# Reshaping an antibody Fv against a mycobacterial acetyl-coenzyme A synthetase

The target, acetyl-coenzyme A synthetase from Mycolicibacterium (possibly just one domain): MSALLTAHWNTVTGALWVKCTSSGDVIADVNGVVDELGAYAALTSAGFSRRANWLIVPGAPHLRSLDVTRTA

The starting antibody Fv: VH: QVQLQQSGPGLVKPSQTLSLTCGISGDSIDSTDATWNWLRQSPSRGLEWLGRTYYISKWRNDYAVSMKSRITINPDTSRNQFSLQLNSVTPEDTAVYYCARYDFEDSPSTKGTSQVWGRGTLVTVSS VL: QSVLTQPPSASGTPGQRVTISCSGSSSNIGSSVVNWYQQVPGKPPKLLIYYTNKRPSGVSDRFSGSKSGTSASLAISGLQSEDEADYYCEAQDSSTRSSVFGGGTKLTVL

Predicted structure:
């Protein structure tokens, strides 16, 4: 099974990053992401695919989380 | 590290206002990587989130829909604390009340999430 | 009652694997990552799992979380007597900006 990868997006700062869930290593880091369309585009351009929409985070109205995989 | 210290009376009469305070040490209440929450727990209702206050560009509040008409949560930056006021209490408001700091993965360099909870304050609403 | 639905109790014997379910809706679990809490009597809840499947520092890798659709699950492998506690799930509700909790599951180690 492939390692789990999690995309994170701070909708206030515009930071978007992808971490390997098991190691915590950052494997992509994008700035200036201002809206949801741009967030999906940033993931695609960085070589990641998703099967769901961004998820909200309990207690953090400005944060989003999304499981992703590397594009084949 | 961050600690939360709760204070307030443990006995309140019906129709009065319940008032609690949560003091913060080891962090600032205007930290942009945290939200400051009030919750409660009782045998009949379990664990309930009541509301939060936080600073993102400006002070903001979110309140549970069931509590909106009776609840106020205020930050106090000069004392580094936040308060809960719940108006018009009934015996159904008897519960252990908690304050909690939720912390987040808000940047690439952040190494996980933590939470800090106060010890709880039993508030009994009775004549 | 609680917004999220959990079984009121669960049980297992030492060494076994136990799962605790948490059922919600598209407005909460379906649009939110999920937190799990462990609570022993007389103490506040302790964060056990965050972002659905991550563990805070100091939490054993015997605890794992997952979700599918509008349901989430906490799994405890290698069950130990100290795992006897109440367990709660939490999600954010997208329509109200509210945190919502399950009713709790009392885990008994037999």

The site combines a target loop, L55 to H62, with strands carrying H8, N10, W17, K19 and L63. CDR-L1 runs alongside the loop's backbone at I56, CDR-L3 and CDR-H2 gather around its turn, and CDR-H3 reaches onto the strands.

Numbering is sequential along each chain. Antibody residues carry VH or VL, and unprefixed residues are the target's. Structures and binding effects are all computed by a model, not measured. Each variant is compared with the baseline, the best design so far.

## CDR-H3 and CDR-L1 along the target loop

What happens with VH T32→L, VH R52→Q, VH D106→W and VL S32→F? The first two residues only graze the loop. VH D106 touches L63 and hydrogen-bonds to N10 through its own backbone, while VL S32 bonds to the I56 backbone. The predicted effect is strongly negative, with no reliable pose. Large aromatics may crowd these sites, and phenylalanine cannot make serine's bond.

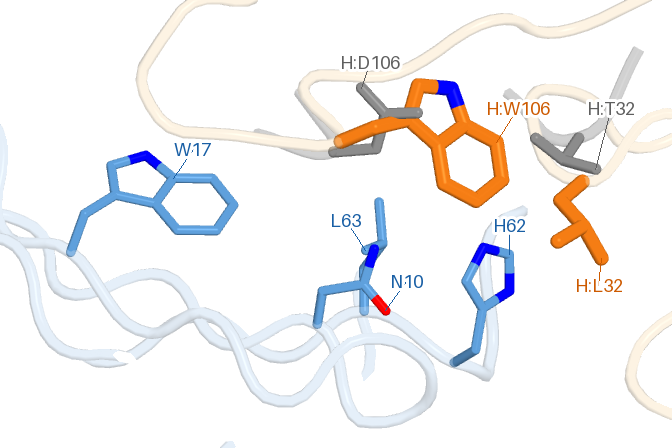
VH D106→W and VH T32→L near N10, W17, H62 and L63, with old side chains gray, new ones orange and target residues blue. Here and below, any dashes link polar atoms that lie close in one sampled model; only those that persist from model to model count as bonds in the text.

How about VH F104→L, VH E105→L, VH S107→Q and VL G30→K? VH F104 covers G59, A60 and L63, and VH E105 bonds to H8 and forms a salt bridge with K19. The other two make only marginal contact. This variant comes out far behind in the prediction and cannot be placed confidently. Leucine removes the charge pair, though any of the mutations could be responsible.

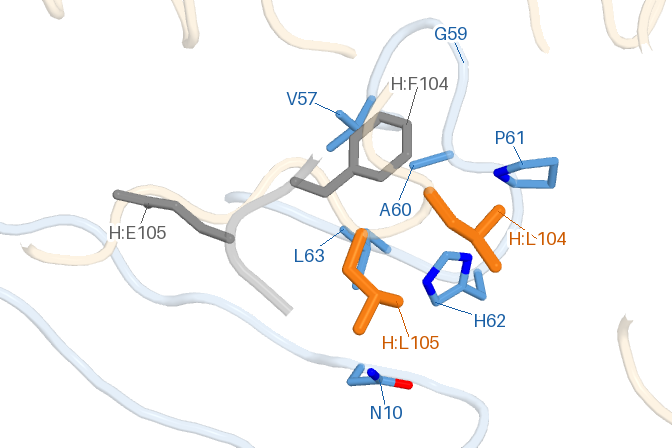
VH F104→L and VH E105→L, overlaid on the baseline pose near N10, V57 and the G59–L63 stretch.

What do two prolines, VH E105→P and VL S32→P, do? They replace the partners of K19 and the I56 backbone. The prediction is sharply negative and gives no dependable structure. Proline lacks serine's hydroxyl and restricts the backbone, which might disturb CDR-L1, but the two effects cannot be separated.

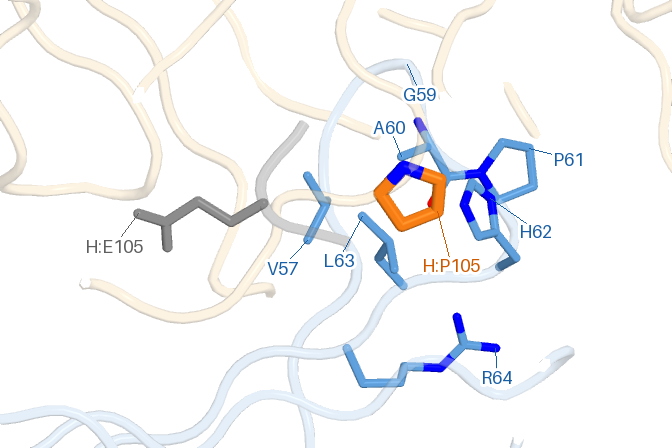
VH E105→P, overlaid on the baseline pose near V57 and G59–R64.

What follows from VH Y102→F, VH D106→Y and VL V33→E? VH Y102 rests on P58 and G59, and VH D106 meets N10 and L63. VL V33 lies against L55 and V57 and pairs backbones with I56. The variant falls far behind, with no convincing predicted pose. Bulk at VH 106 is again a suspect, as are the missing tyrosine hydroxyl and glutamate's long, charged side chain.

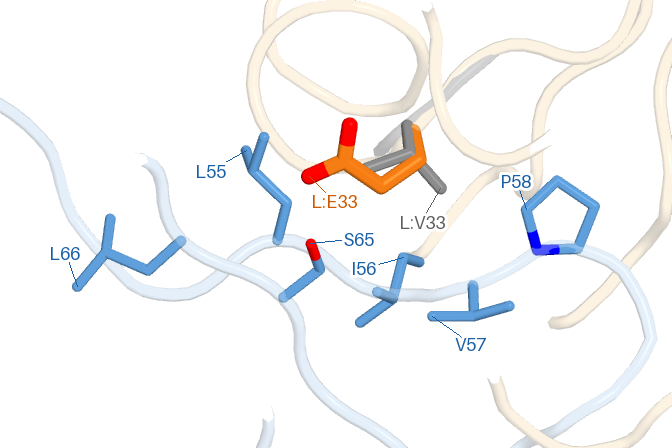
VL V33→E, overlaid on the baseline pose near L55–P58, S65 and L66.

## The aromatics facing P58 and G59

How does the Fv respond to VH Y102→M with VH F104→H? The original rings together cover P58 through A60, plus L63. The predicted effect is heavily negative, and the docking is uncertain. Flexible methionine may be a poor substitute for a flat ring against proline and glycine.

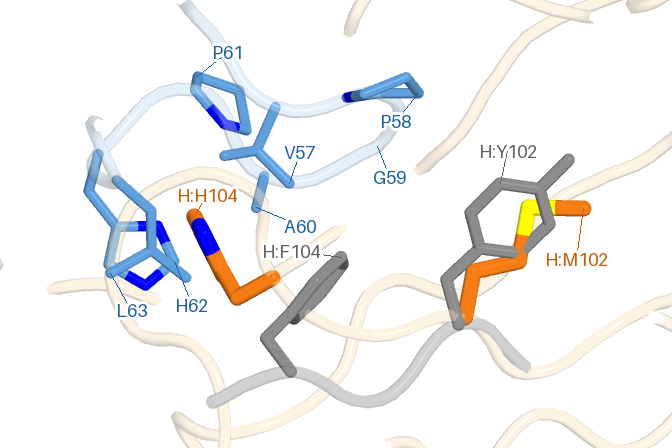
VH F104→H and VH Y102→M, overlaid on the baseline pose near V57–L63.

And VH Y102→K with VL S99→T? Both original residues face P58 and G59, though the serine hardly reaches them. This pair also lands far behind in the prediction, without a trustworthy pose. Lysine seems the likelier cause, since it brings a charge to a largely nonpolar patch.

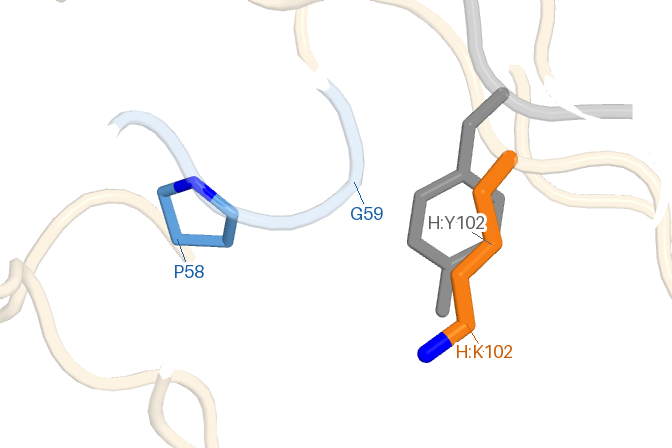
VH Y102→K beside P58 and G59.

What about VH R52→K, VH F104→L, VH E105→D and VL D93→G? VH R52 brushes G59 and P61, and VL D93 brushes I56. VH F104 and VH E105 supply the L63 packing and the K19 salt bridge. The predicted effect is strongly negative and no clear complex emerges, so the cause stays open even though most of these swaps look conservative.

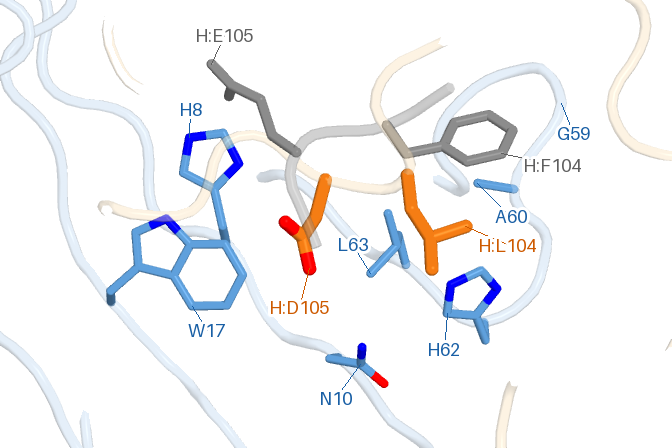
VH E105→D and VH F104→L near H8, N10, W17, G59, A60, H62 and L63.

What if VH Y102→M is paired with VH S107→F? The tyrosine sits on P58 and G59, and the serine lies just within reach of W17 and K19. The prediction puts this variant far behind, again without a settled pose. Every variant lacking this tyrosine has so far done the same, which suggests that it matters.

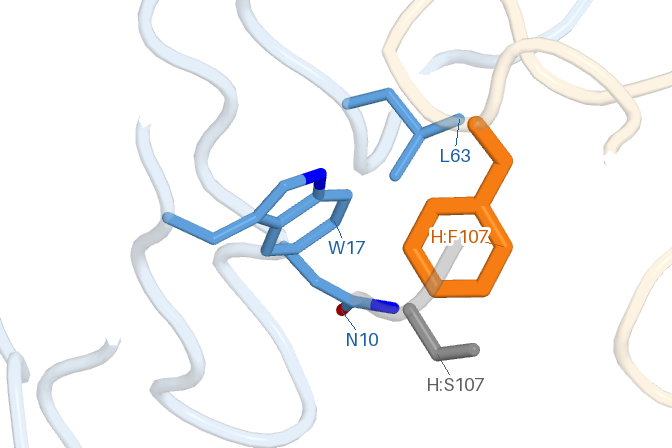
VH S107→F, overlaid on the baseline pose near N10, W17 and L63.

## CDR-L1 and the edges of the site

Where do VH S107→N, VL S32→F and VL V33→P lead? VH S107 skims W17 and K19, while both VL residues hydrogen-bond to the I56 backbone. The predicted effect is steeply negative, and the pose is unresolved. Phenylalanine has no hydroxyl and proline no backbone NH, so the pairing with I56 plausibly suffers.

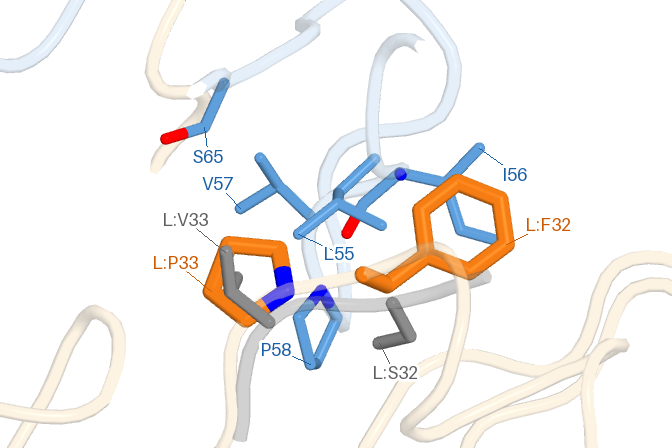
VL S32→F and VL V33→P, overlaid on the baseline pose near L55–P58 and S65.

What comes of VH T110→S and VH G112→Y, further along CDR-H3? The threonine's backbone bonds to K19, and the glycine has no lasting target contact. This variant comes out ahead in the prediction, and both mutations enter the baseline. Serine keeps the bond, tyrosine finds no steady partner, and VH D106 loses its packing on L63. The contacts do not explain the gain, which might reflect the shape of CDR-H3.

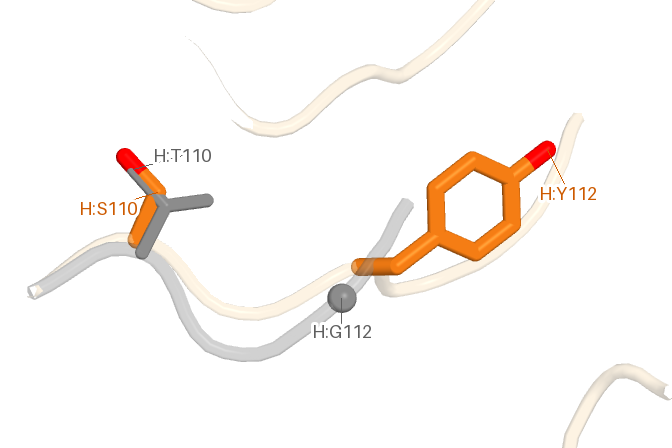
VH T110→S and VH G112→Y, with no target residue close enough to draw.

How do two arginines, VH I56→R and VL K54→R, fare? VH I56 nestles against V12 and H62, and VL K54 now touches and bonds to T6. The predicted effect is negative. VL R54 bonds to T6 and T21, but VH R56 makes no stable contact, and some packing on I56, P58 and G59 disappears. Losing the isoleucine's hydrophobic fit probably outweighs the added bond.

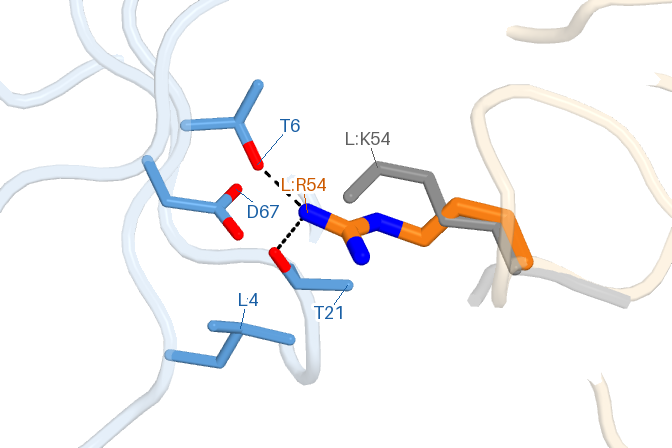
VL K54→R near L4, T6, T21 and D67.

## The strand face, from W17 to S65

What is the result of VH E105→P, VH S107→G and VL V33→D? These replace the K19 salt bridge, a light touch on W17 and the packing on L55 and V57. The prediction is essentially level, so the baseline stays. VH P105 settles against H8, W17 and L63, while VL D33 gives up V57, keeps the I56 pairing and bonds to S65. Gains seem to offset losses. Proline is evidently tolerated at VH 105 here, which points toward VL S32→P as the trouble in the earlier proline pair.

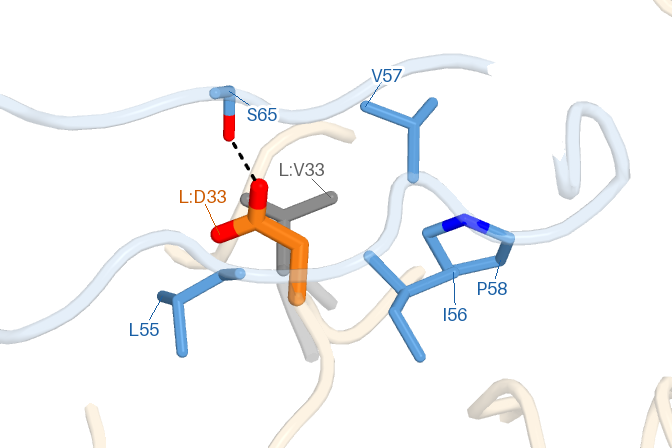
VL V33→D near L55–P58 and S65.

What about VH S57→R, VH F104→Y, VH D106→T and VL V33→F? VH S57 grazes V12, VH F104 covers A60, H62 and L63, VH D106 bonds to N10, and VL V33 lies on L55 and V57. The predicted effect is neutral, and nothing is carried forward. VH R57 and VH Y104 bond to the backbones of T13 and P58 respectively, VH T106 keeps the N10 bond, and VL F33 spreads onto P58 and S65. Lost packing elsewhere, including VH Y102 on P58, may cancel these additions.

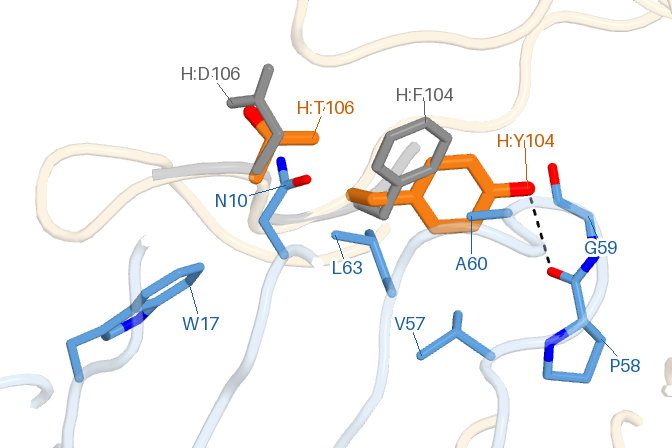
VH F104→Y and VH D106→T near N10, W17, V57–A60 and L63.

What happens when VH D106→T, VH S107→G, VL V33→D and VL K54→Q are combined? The old residues meet N10, W17, the L55–V57 stretch and T6, respectively. The predicted effect is positive, and all four join the baseline. The bonds to N10, I56 and T6 survive, VL D33 adds one to S65, and VL Q54 leans on T21. Packing around the loop is reshuffled, with VL N35 gaining P58 as VH Y102 loses it. Short aspartate appears well matched to the S65 hydroxyl, but no mutation can be credited alone.

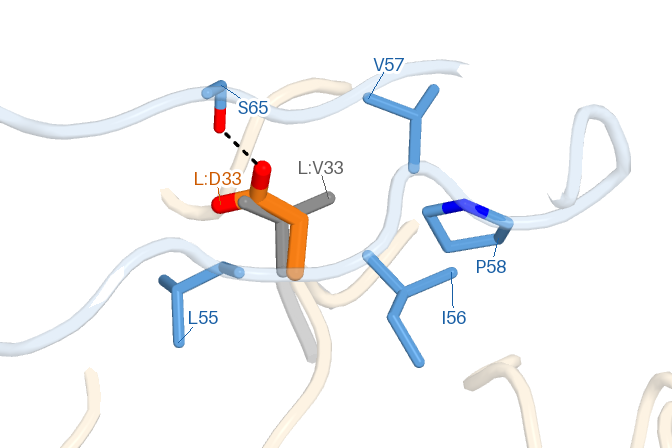
VL V33→D beside L55, I56, V57, P58 and S65.

How does this baseline take VH E105→T, VH P108→I, VH S110→I and VL D33→F? VH E105 pairs with K19, which VH S110 now scarcely touches. VH P108 sits on W17, V26 and D29, and VL D33 bonds to S65 and I56. The variant comes out far behind in the prediction. The pose shifts, VH T105 and VH I108 have no steady contacts, and VH I110 meets T21. VL F33 still packs but cannot bond to S65. That phenylalanine was tolerated earlier, so the CDR-H3 mutations are the likelier cause.

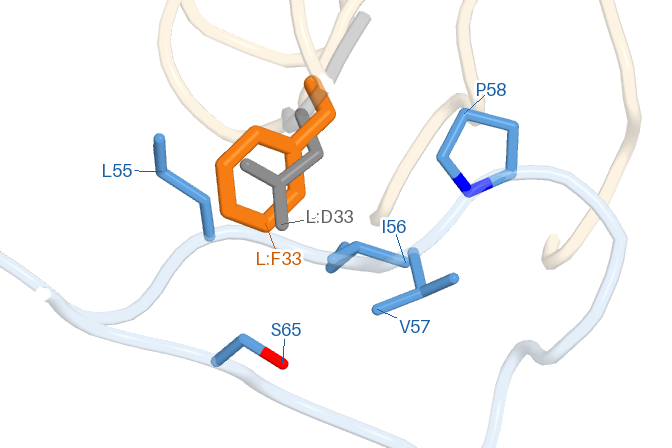
VL D33→F near L55–P58 and S65.

## CDR-H2, CDR-L2 and the loop between them

What do VH Y54→D, VH F104→T and VH E105→P bring? VH Y54 now only brushes P61, VH F104 spans V57, G59, A60 and L63, and VH E105 holds the salt bridge. The prediction puts this variant ahead, and it becomes the baseline. VH D54 bonds to H62, and VH T104 touches only A60. VH P105 packs against W17 and L63 and takes over the backbone bond to N10, while VH T106 bonds to T13. VH Y102 regains P58. The smaller side chain at VH 104 may let CDR-H3 reseat, with proline covering the nonpolar strand surface.

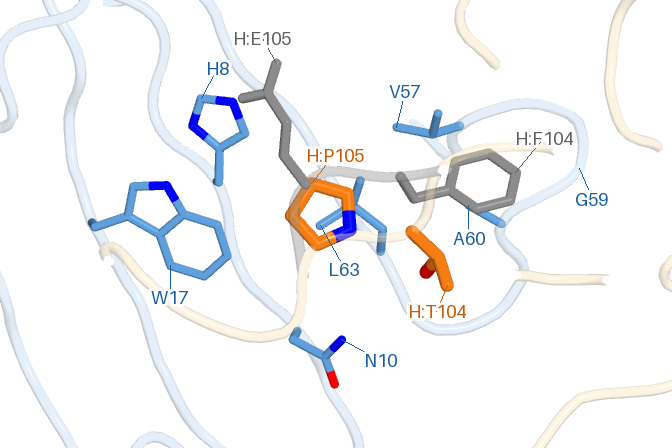
VH F104→T and VH E105→P near H8, N10, W17, V57, G59, A60 and L63.

What is the effect of VH T35→S, VL S32→D and VL Y51→L? VH T35 and VL S32 bond to the backbones of G59 and I56. VL Y51 covers T6, H8, V57 and L63 and bonds to H8. The predicted effect is negative. VH S35 keeps its bond, but VL D32 merely touches I56 and VL L51 retains only V57. VH Y112 picks up H8, apparently too little to offset the VL losses.

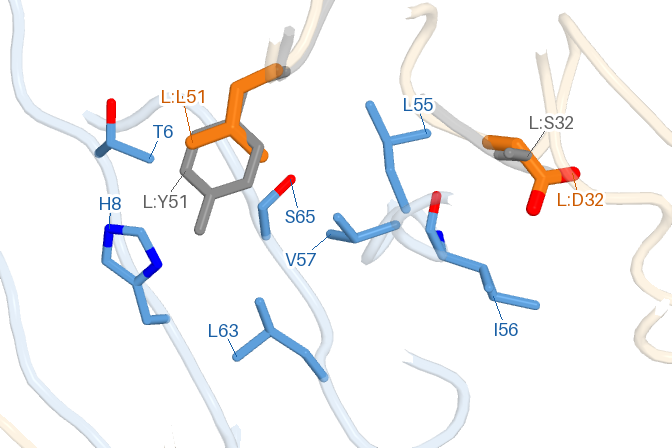
VL Y51→L and VL S32→D near T6, H8, L55–V57, L63 and S65.

And VH Y102→S, VH T104→V, VL S32→L and VL S99→D? VH Y102 lies on P58 and G59, which VL S99 grazes. VH T104 touches A60, and VL S32 bonds to I56. The variant ends up far behind in the prediction, with no credible pose. Removing both the ring on P58 and the hydroxyl at I56 is a likely reason.

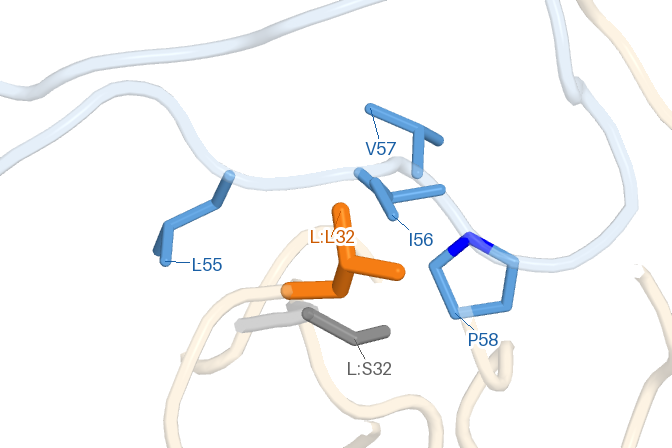
VL S32→L, overlaid on the baseline pose near L55–P58.

## The complete interface

The best design carries VH Y54→D, F104→T, E105→P, D106→T, S107→G, T110→S and G112→Y, plus VL V33→D and K54→Q. It comes out far ahead of the start in the prediction, with a confidently modelled interface.

Its sequence: VH: QVQLQQSGPGLVKPSQTLSLTCGISGDSIDSTDATWNWLRQSPSRGLEWLGRTDYISKWRNDYAVSMKSRITINPDTSRNQFSLQLNSVTPEDTAVYYCARYDTPTGPSSKYTSQVWGRGTLVTVSS VL: QSVLTQPPSASGTPGQRVTISCSGSSSNIGSSDVNWYQQVPGKPPKLLIYYTNQRPSGVSDRFSGSKSGTSASLAISGLQSEDEADYYCEAQDSSTRSSVFGGGTKLTVL

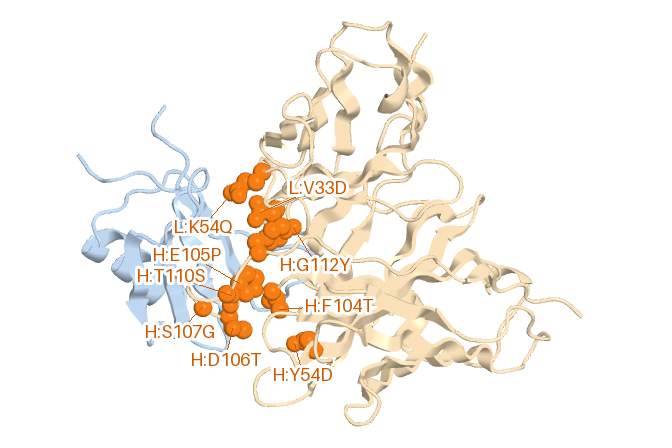
The whole final complex, with the target pale blue, the Fv pale orange and side chains that differ from the start as orange spheres.

Mutations always came in groups, so what this target wants from each position is an inference. Along the loop, the predictions favor hydrogen bonds to the exposed backbone: VL S31, VL S32 and VL D33 at I56, and VH T35 and VL Q92 at G59. They also favor tyrosine at VH 102, over P58 and G59. Every variant that replaces VH Y102 or VL S32 falls behind.

On the strands, the predictions favor prolines at VH 105 and VH 108 against W17 and its neighbors, and a broad tyrosine at VL 51 across H8, V57 and L63. Hydrophobic VH I56 suits V12 and H62, while aspartates at VH 54 and VL 33 offer short polar partners to H62 and S65. The K19 salt bridge and the ring at VH 104 are dispensable in the best design, which has threonines at VH 104 and VH 106 and glycine at VH 107.

The predictions argue against large aromatics at VH 106, anything bigger than serine at VH 107, arginine at VH 56, and proline at VL 32 or VL 33, where CDR-L1 pairs with the target's backbone.